# Substitutions in a minibinder against a MaoC-like domain

A site made of helices beside an exposed strand poses a double chemical problem. A binder must fit side chains against the helices and offer backbone hydrogen bonds to the strand, all while accommodating nearby charges. Here the site belonged to a MaoC-like domain-containing protein from Hyphomicrobiales, and the binder had 71 residues.

Target sequence: MSKRAYATGDVLFETTLLPTGRARVAQFSQATEDPNPIHVDDAFAARAGFKTVLQQGPMTTAQFARLLSDVVGAPALRVLDVTFTAPVYPEDSLTLRAEVTATSPRLACALSARKSDGTETARGIAELEVG

Starting binder: VDDDDDVVISSRIVLLFLLHIVEILENFEDIPDFSEDEPPRKAFRKFLKLQRENDDDDDDDEPKRFKLVLD

All structures and outcomes below were computed, and none was confirmed by experiment. Each variant was built on the best design so far, the incumbent, and its substitutions were carried forward only if it ranked higher.

## V22L, L25F, F66I and K67T

In the binder's first helix, V22 touched target A62 and Q63, and L25 lay against target R24, Q27 and F28. In its strand, F66 met target P58, T61 and F84, and K67 met target D81. The variant ranked higher and became the incumbent.

L22 additionally reached target R66, the F25 backbone hydrogen-bonded to target R24, and T67 hydrogen-bonded to target D81. I66 kept the strand pairing but left target P58. Fuller packing and new hydrogen bonds may both have helped, although no substitution was isolated.

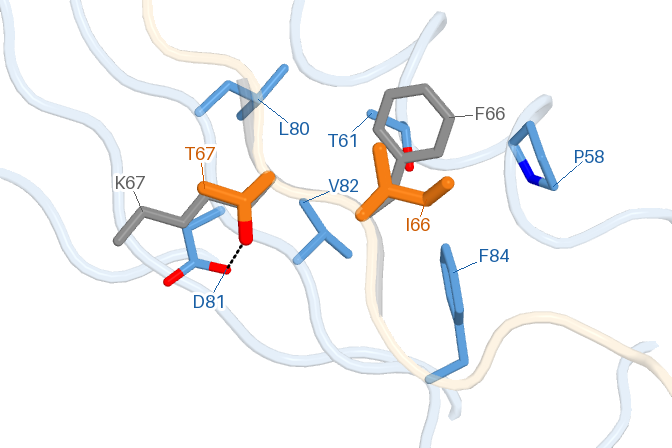
F66I and K67T near target T61, D81 and F84, with old side chains gray, new ones orange and target residues blue. Only one of the repeated predictions is pictured each time, with dashes for its possible hydrogen bonds; only those that persist from model to model count as bonds in the text.

## L15Y, L19V, F25M and L68A

Binder L15 grazed target A65 and L77, L19 touched target A65 and R66, F25 covered target R24, Q27 and F28, and L68 met target L80. The calculation disfavored this set.

Y15 gained a hydrogen bond to the target A65 backbone, but V19, M25 and A68 lost packing against target A65, Q27 and L80, respectively. Those losses probably outweighed the gain.

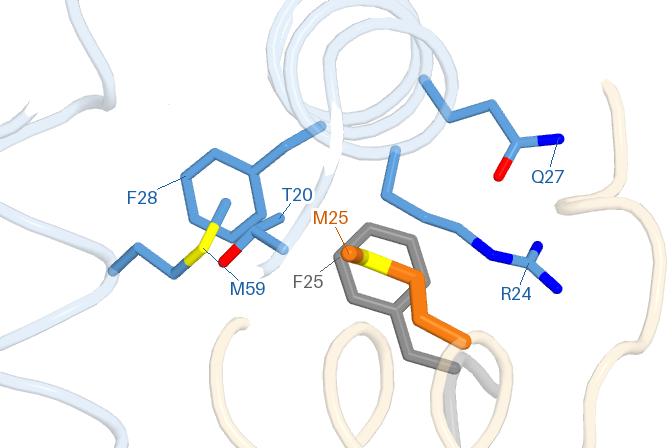
F25M beside target R24, Q27 and F28.

## L18V and L68I

L18, in the first helix, rested on target F28 and A62, while L68, in the strand, rested on target L80. The pair was predicted to be deleterious.

The shorter V18 no longer reached target F28, and I68 kept only its backbone bond to target L80. Side chains that branch near the backbone seemed to lack leucine's reach.

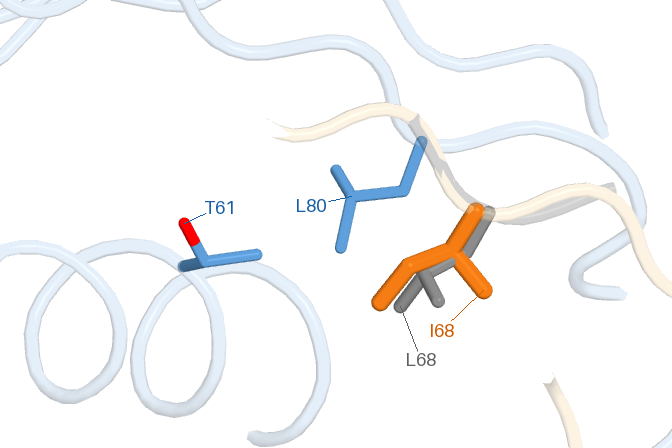
L68I near target T61 and L80.

## L22F, E26Q and E62H

Binder L22 contacted target A62, Q63 and R66, E26 brushed target Q63, and loop residue E62 hydrogen-bonded to target N36 and H39. A large predicted loss followed.

F22 lost target A62, Q26 had no stable partner, and H62 formed neither hydrogen bond. A poorly fitting ring at position 22 or the missing carboxylate at 62 could account for this.

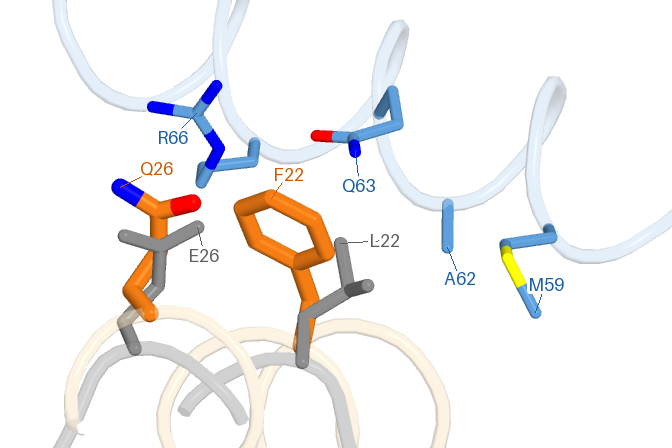
L22F and E26Q near target A62, Q63 and R66.

## E23D, F44Y and R45K

Binder E23 had no lasting target contact. In the second helix, F44 touched target T32 and P58, and R45 formed a salt bridge with target E33. This variant was favored and replaced the incumbent.

D23 remained free of the target, Y44 retained only target T32, and K45 preserved the salt bridge. These contacts did not explain the gain.

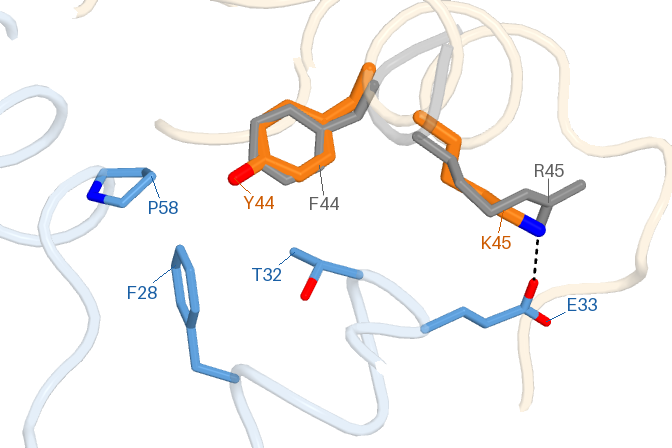
F44Y and R45K beside target T32, E33 and P58.

## F17Y, L19M, E29Y and R65K

Binder F17 touched target T32, and L19 touched target A65 and R66. The E29 backbone hydrogen-bonded to target R24, while R65 paired with target D81. The variant ranked lower.

Y17 traded its packing for a hydrogen bond to the target A31 backbone, and Y29 disengaged. Because M19 and K65 preserved their contacts, the tyrosines were the likelier causes.

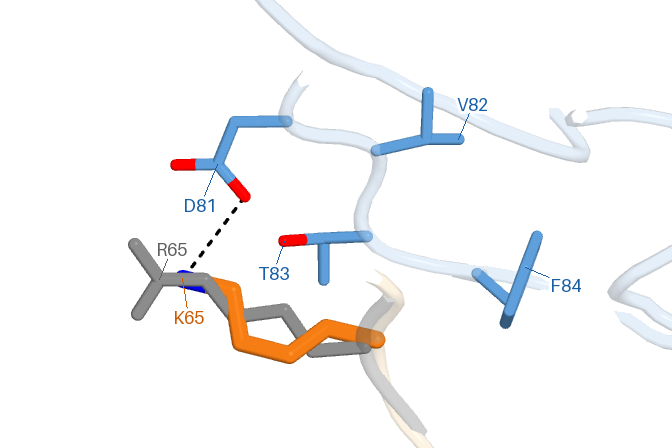
R65K near target D81 and T83.

## F25M and K64D

Binder F25 lay on target R24, Q27 and F28, and loop residue K64 shared a backbone hydrogen bond with target F84. The pair was predicted to be neutral, so the incumbent stayed.

M25 exchanged target Q27 for target M59, and D64 kept the backbone bond. A contact made through the main chain can plausibly tolerate even a charge reversal.

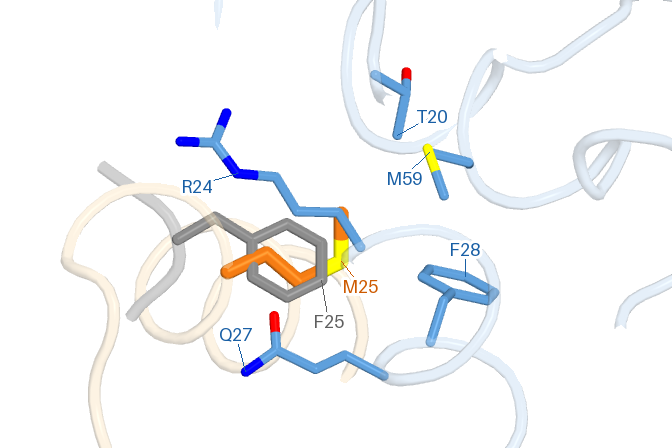
F25M among target R24, Q27, F28 and M59.

## I31P, R52K and V69R

Binder loop residue I31 touched target Q27 and A31, R52 had no persistent partner, and V69 skimmed target R78. The result was a predicted gain, and all three were kept.

Neither P31 nor K52 held a target contact, and R69 only grazed target R78 and V79. Elsewhere, I66 gained target P58 while L18 lost target A62. No clear cause emerged.

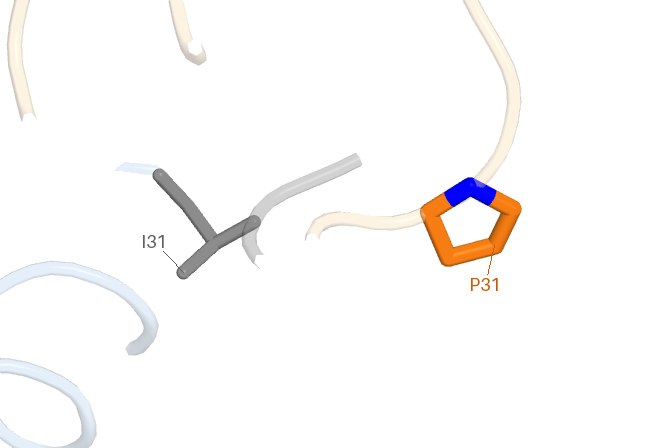
I31P, with the old binder laid onto the new pose and no target residue close enough to draw.

## L22K, F25Y and L70V

Binder L22 sat against target A62 and Q63, F25 against target R24, Q27 and F28, and L70, just beyond the strand, against target L77 and R78. The variant ranked far lower.

K22 made no stable contact, Y25 hydrogen-bonded to target Q63 but left target Q27 and F28, and V70 kept only its backbone bond. Widespread loss of nonpolar packing was the likely cost.

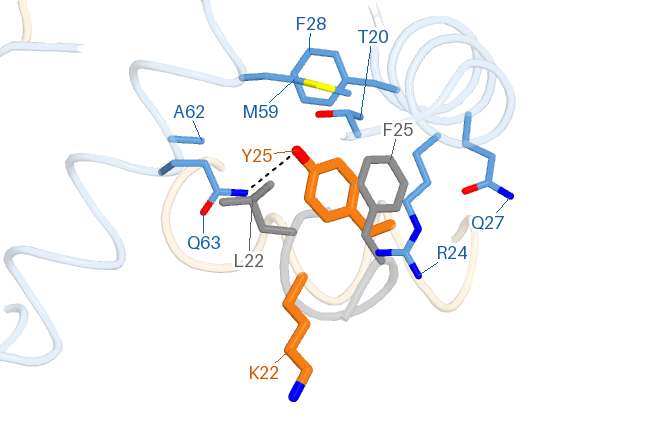
F25Y and L22K near target R24, F28, A62 and Q63.

## E38A and D71S

Binder E38 lay near the similarly charged target E33, and terminal D71 formed a salt bridge with target R106. The pair was disfavored.

A38 removed the apparent repulsion, but S71 gave up the bridge and merely brushed target R78. The terminal charge pair may have mattered more than the repulsion.

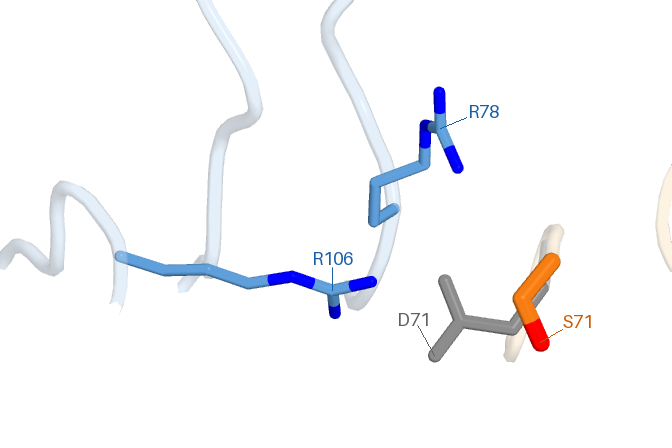
D71S near target R78 and R106.

## R12M, F17Y, L19Y and Y44H

Binder R12 sat near the positive target R78, F17 and Y44 touched target T32, and L19 touched target A65 and R66. The set was predicted to be strongly deleterious.

The binder could not be placed reliably on the target, so no new contacts could be interpreted.

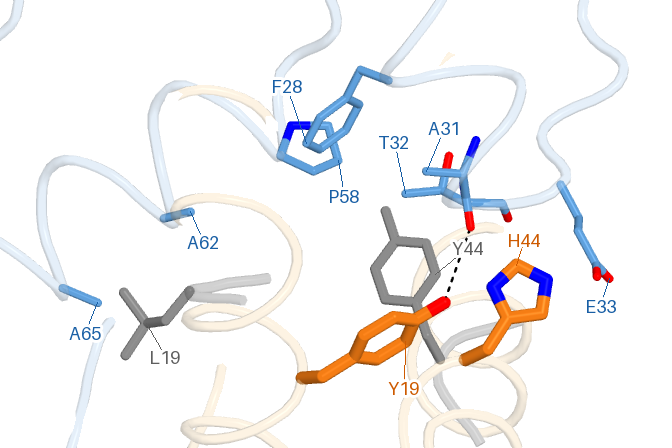
Y44H and L19Y with target T32, P58 and A65.

## F17L, T67N and L70M

Binder F17 met target T32, T67 hydrogen-bonded to target D81, and L70 lay on target L77 and R78. The calculation strongly disfavored the variant.

L17 lost its contact and N67 its hydrogen bond, whereas M70 kept the leucine's partners. This pointed tentatively to positions 17 and 67.

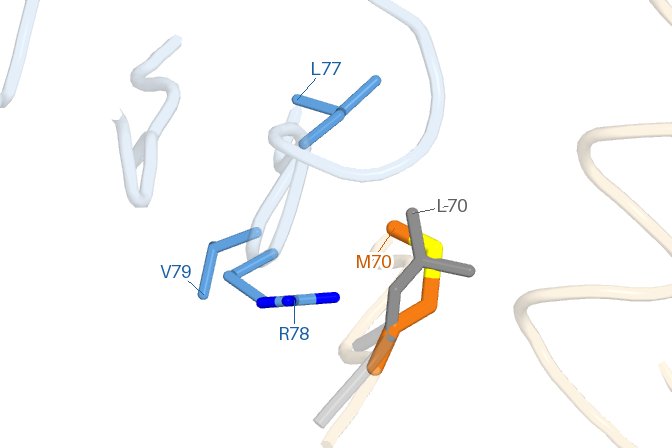
L70M beside target L77, R78 and V79.

## R41Y and T67Y

R41, in the second helix, bridged to target E33 and hydrogen-bonded to the target A31 backbone. T67 hydrogen-bonded to target D81. Replacing both brought a predicted loss.

Y41 lay against target T32 and E33, and Y67 against target V79 and D81, but those polar bonds disappeared. Ring packing apparently did not compensate.

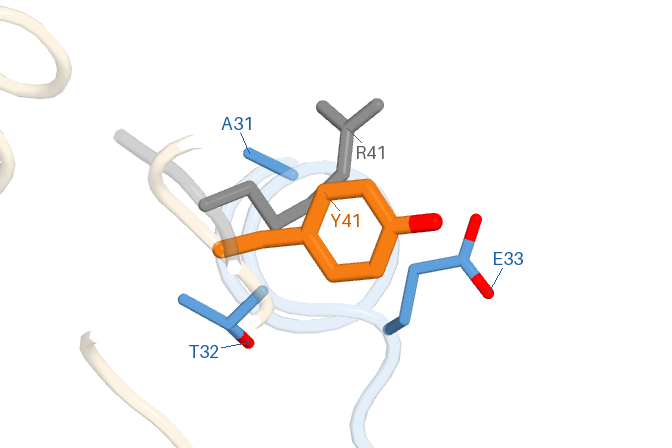
R41Y near target A31, T32 and E33.

## I24A and P32A

I24, in the first helix, made no regular target contact, and P32, in the following loop, grazed target Q27. The variant ranked higher and took over as incumbent.

A32 settled against target Q30 and A31, D30 reached target Q27, and P31 met target Q27 and A31, although some packing elsewhere was lost. Removing proline's constraint may have let the loop approach, but I24A could also have contributed.

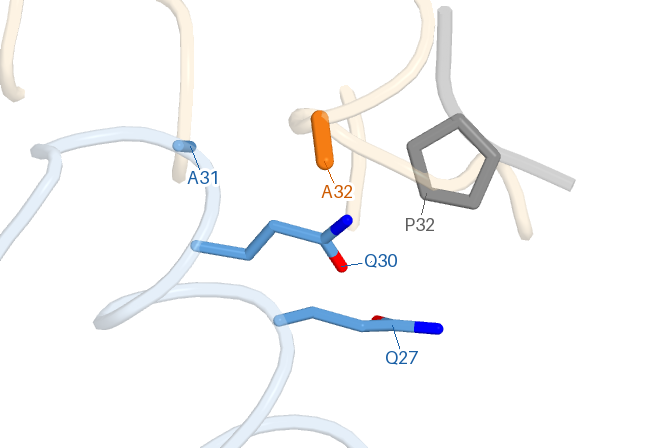
P32A near target Q27, Q30 and A31, with the old binder laid onto the new pose.

## L22K, F25W and R65N

Binder L22 touched target A62, Q63 and R66, F25 touched target R24, Q27 and M59, and R65 bridged to target D81. The predicted loss was large.

W25 hydrogen-bonded to target Q27, and N65 replaced the salt bridge with hydrogen bonds to target D81, V82 and T83. K22 lost the leucine's packing and put positive charge beside target R66. Both variants containing L22K ranked far lower, which implicated lysine without isolating it.

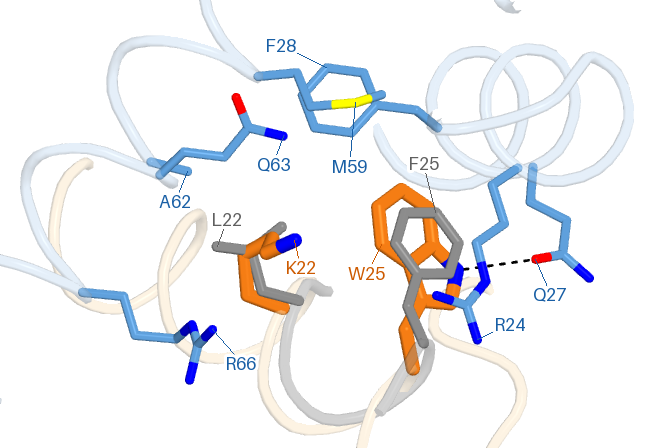
F25W and L22K near target Q27, M59 and R66.

## D30A, P31M, K45R and P63I

Binder D30 and P31 rested on target Q27, with P31 also on target A31. K45 bridged to target E33, and P63 touched target P58. The variant ranked below the incumbent.

I63 kept its partner, but A30 and M31 only skimmed target Q27, and R45 lost the bridge. Arginine had formed that bridge in earlier designs, so the loss probably depended on its surroundings.

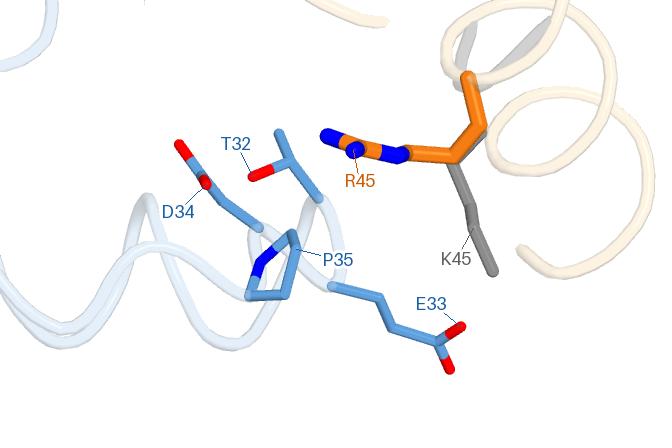
K45R near target T32, E33 and D34.

## The resulting design

The best design came from the I24A and P32A variant and ranked far higher than the start. It also carried V22L, E23D, L25F, I31P, F44Y, R45K, R52K, F66I, K67T and V69R, and its interface was predicted with confidence.

Final binder: VDDDDDVVISSRIVLLFLLHILDAFENFEDPADFSEDEPPRKAYKKFLKLQKENDDDDDDDEPKRITLRLD

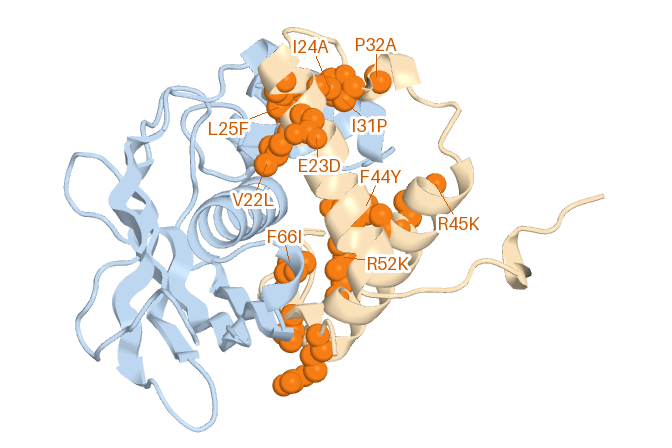
The final complex, with the target pale blue, the binder pale orange and side chains that differ from the start as orange spheres.

## What the predictions favored

Because substitutions came in groups, preferences at single positions remained inferences. Against the target helices, the predictions favored nonpolar binder side chains with enough reach: F17 on target T32, L18 and I21 on target F28, L19 on target R66, and L22 on target A62, Q63 and R66. Position 25 suited phenylalanine and appeared to tolerate methionine, while a small A32 suited the loop beside target Q30 and A31.

Along the target strand, they favored backbone pairing through binder positions 64, 66, 68 and 70, with aliphatic packing from I66, L68 and L70. Polar partners completed the interface: R41 and K45 near target E33, E62 at target N36 and H39, R65 and T67 at target D81, and D71 at target R106.

The changes to avoid, according to the predictions, were lysine or phenylalanine at binder position 22, tyrosine or leucine at 17, shortening the interface leucines, and giving up the polar bonds at 62, 67 and 71.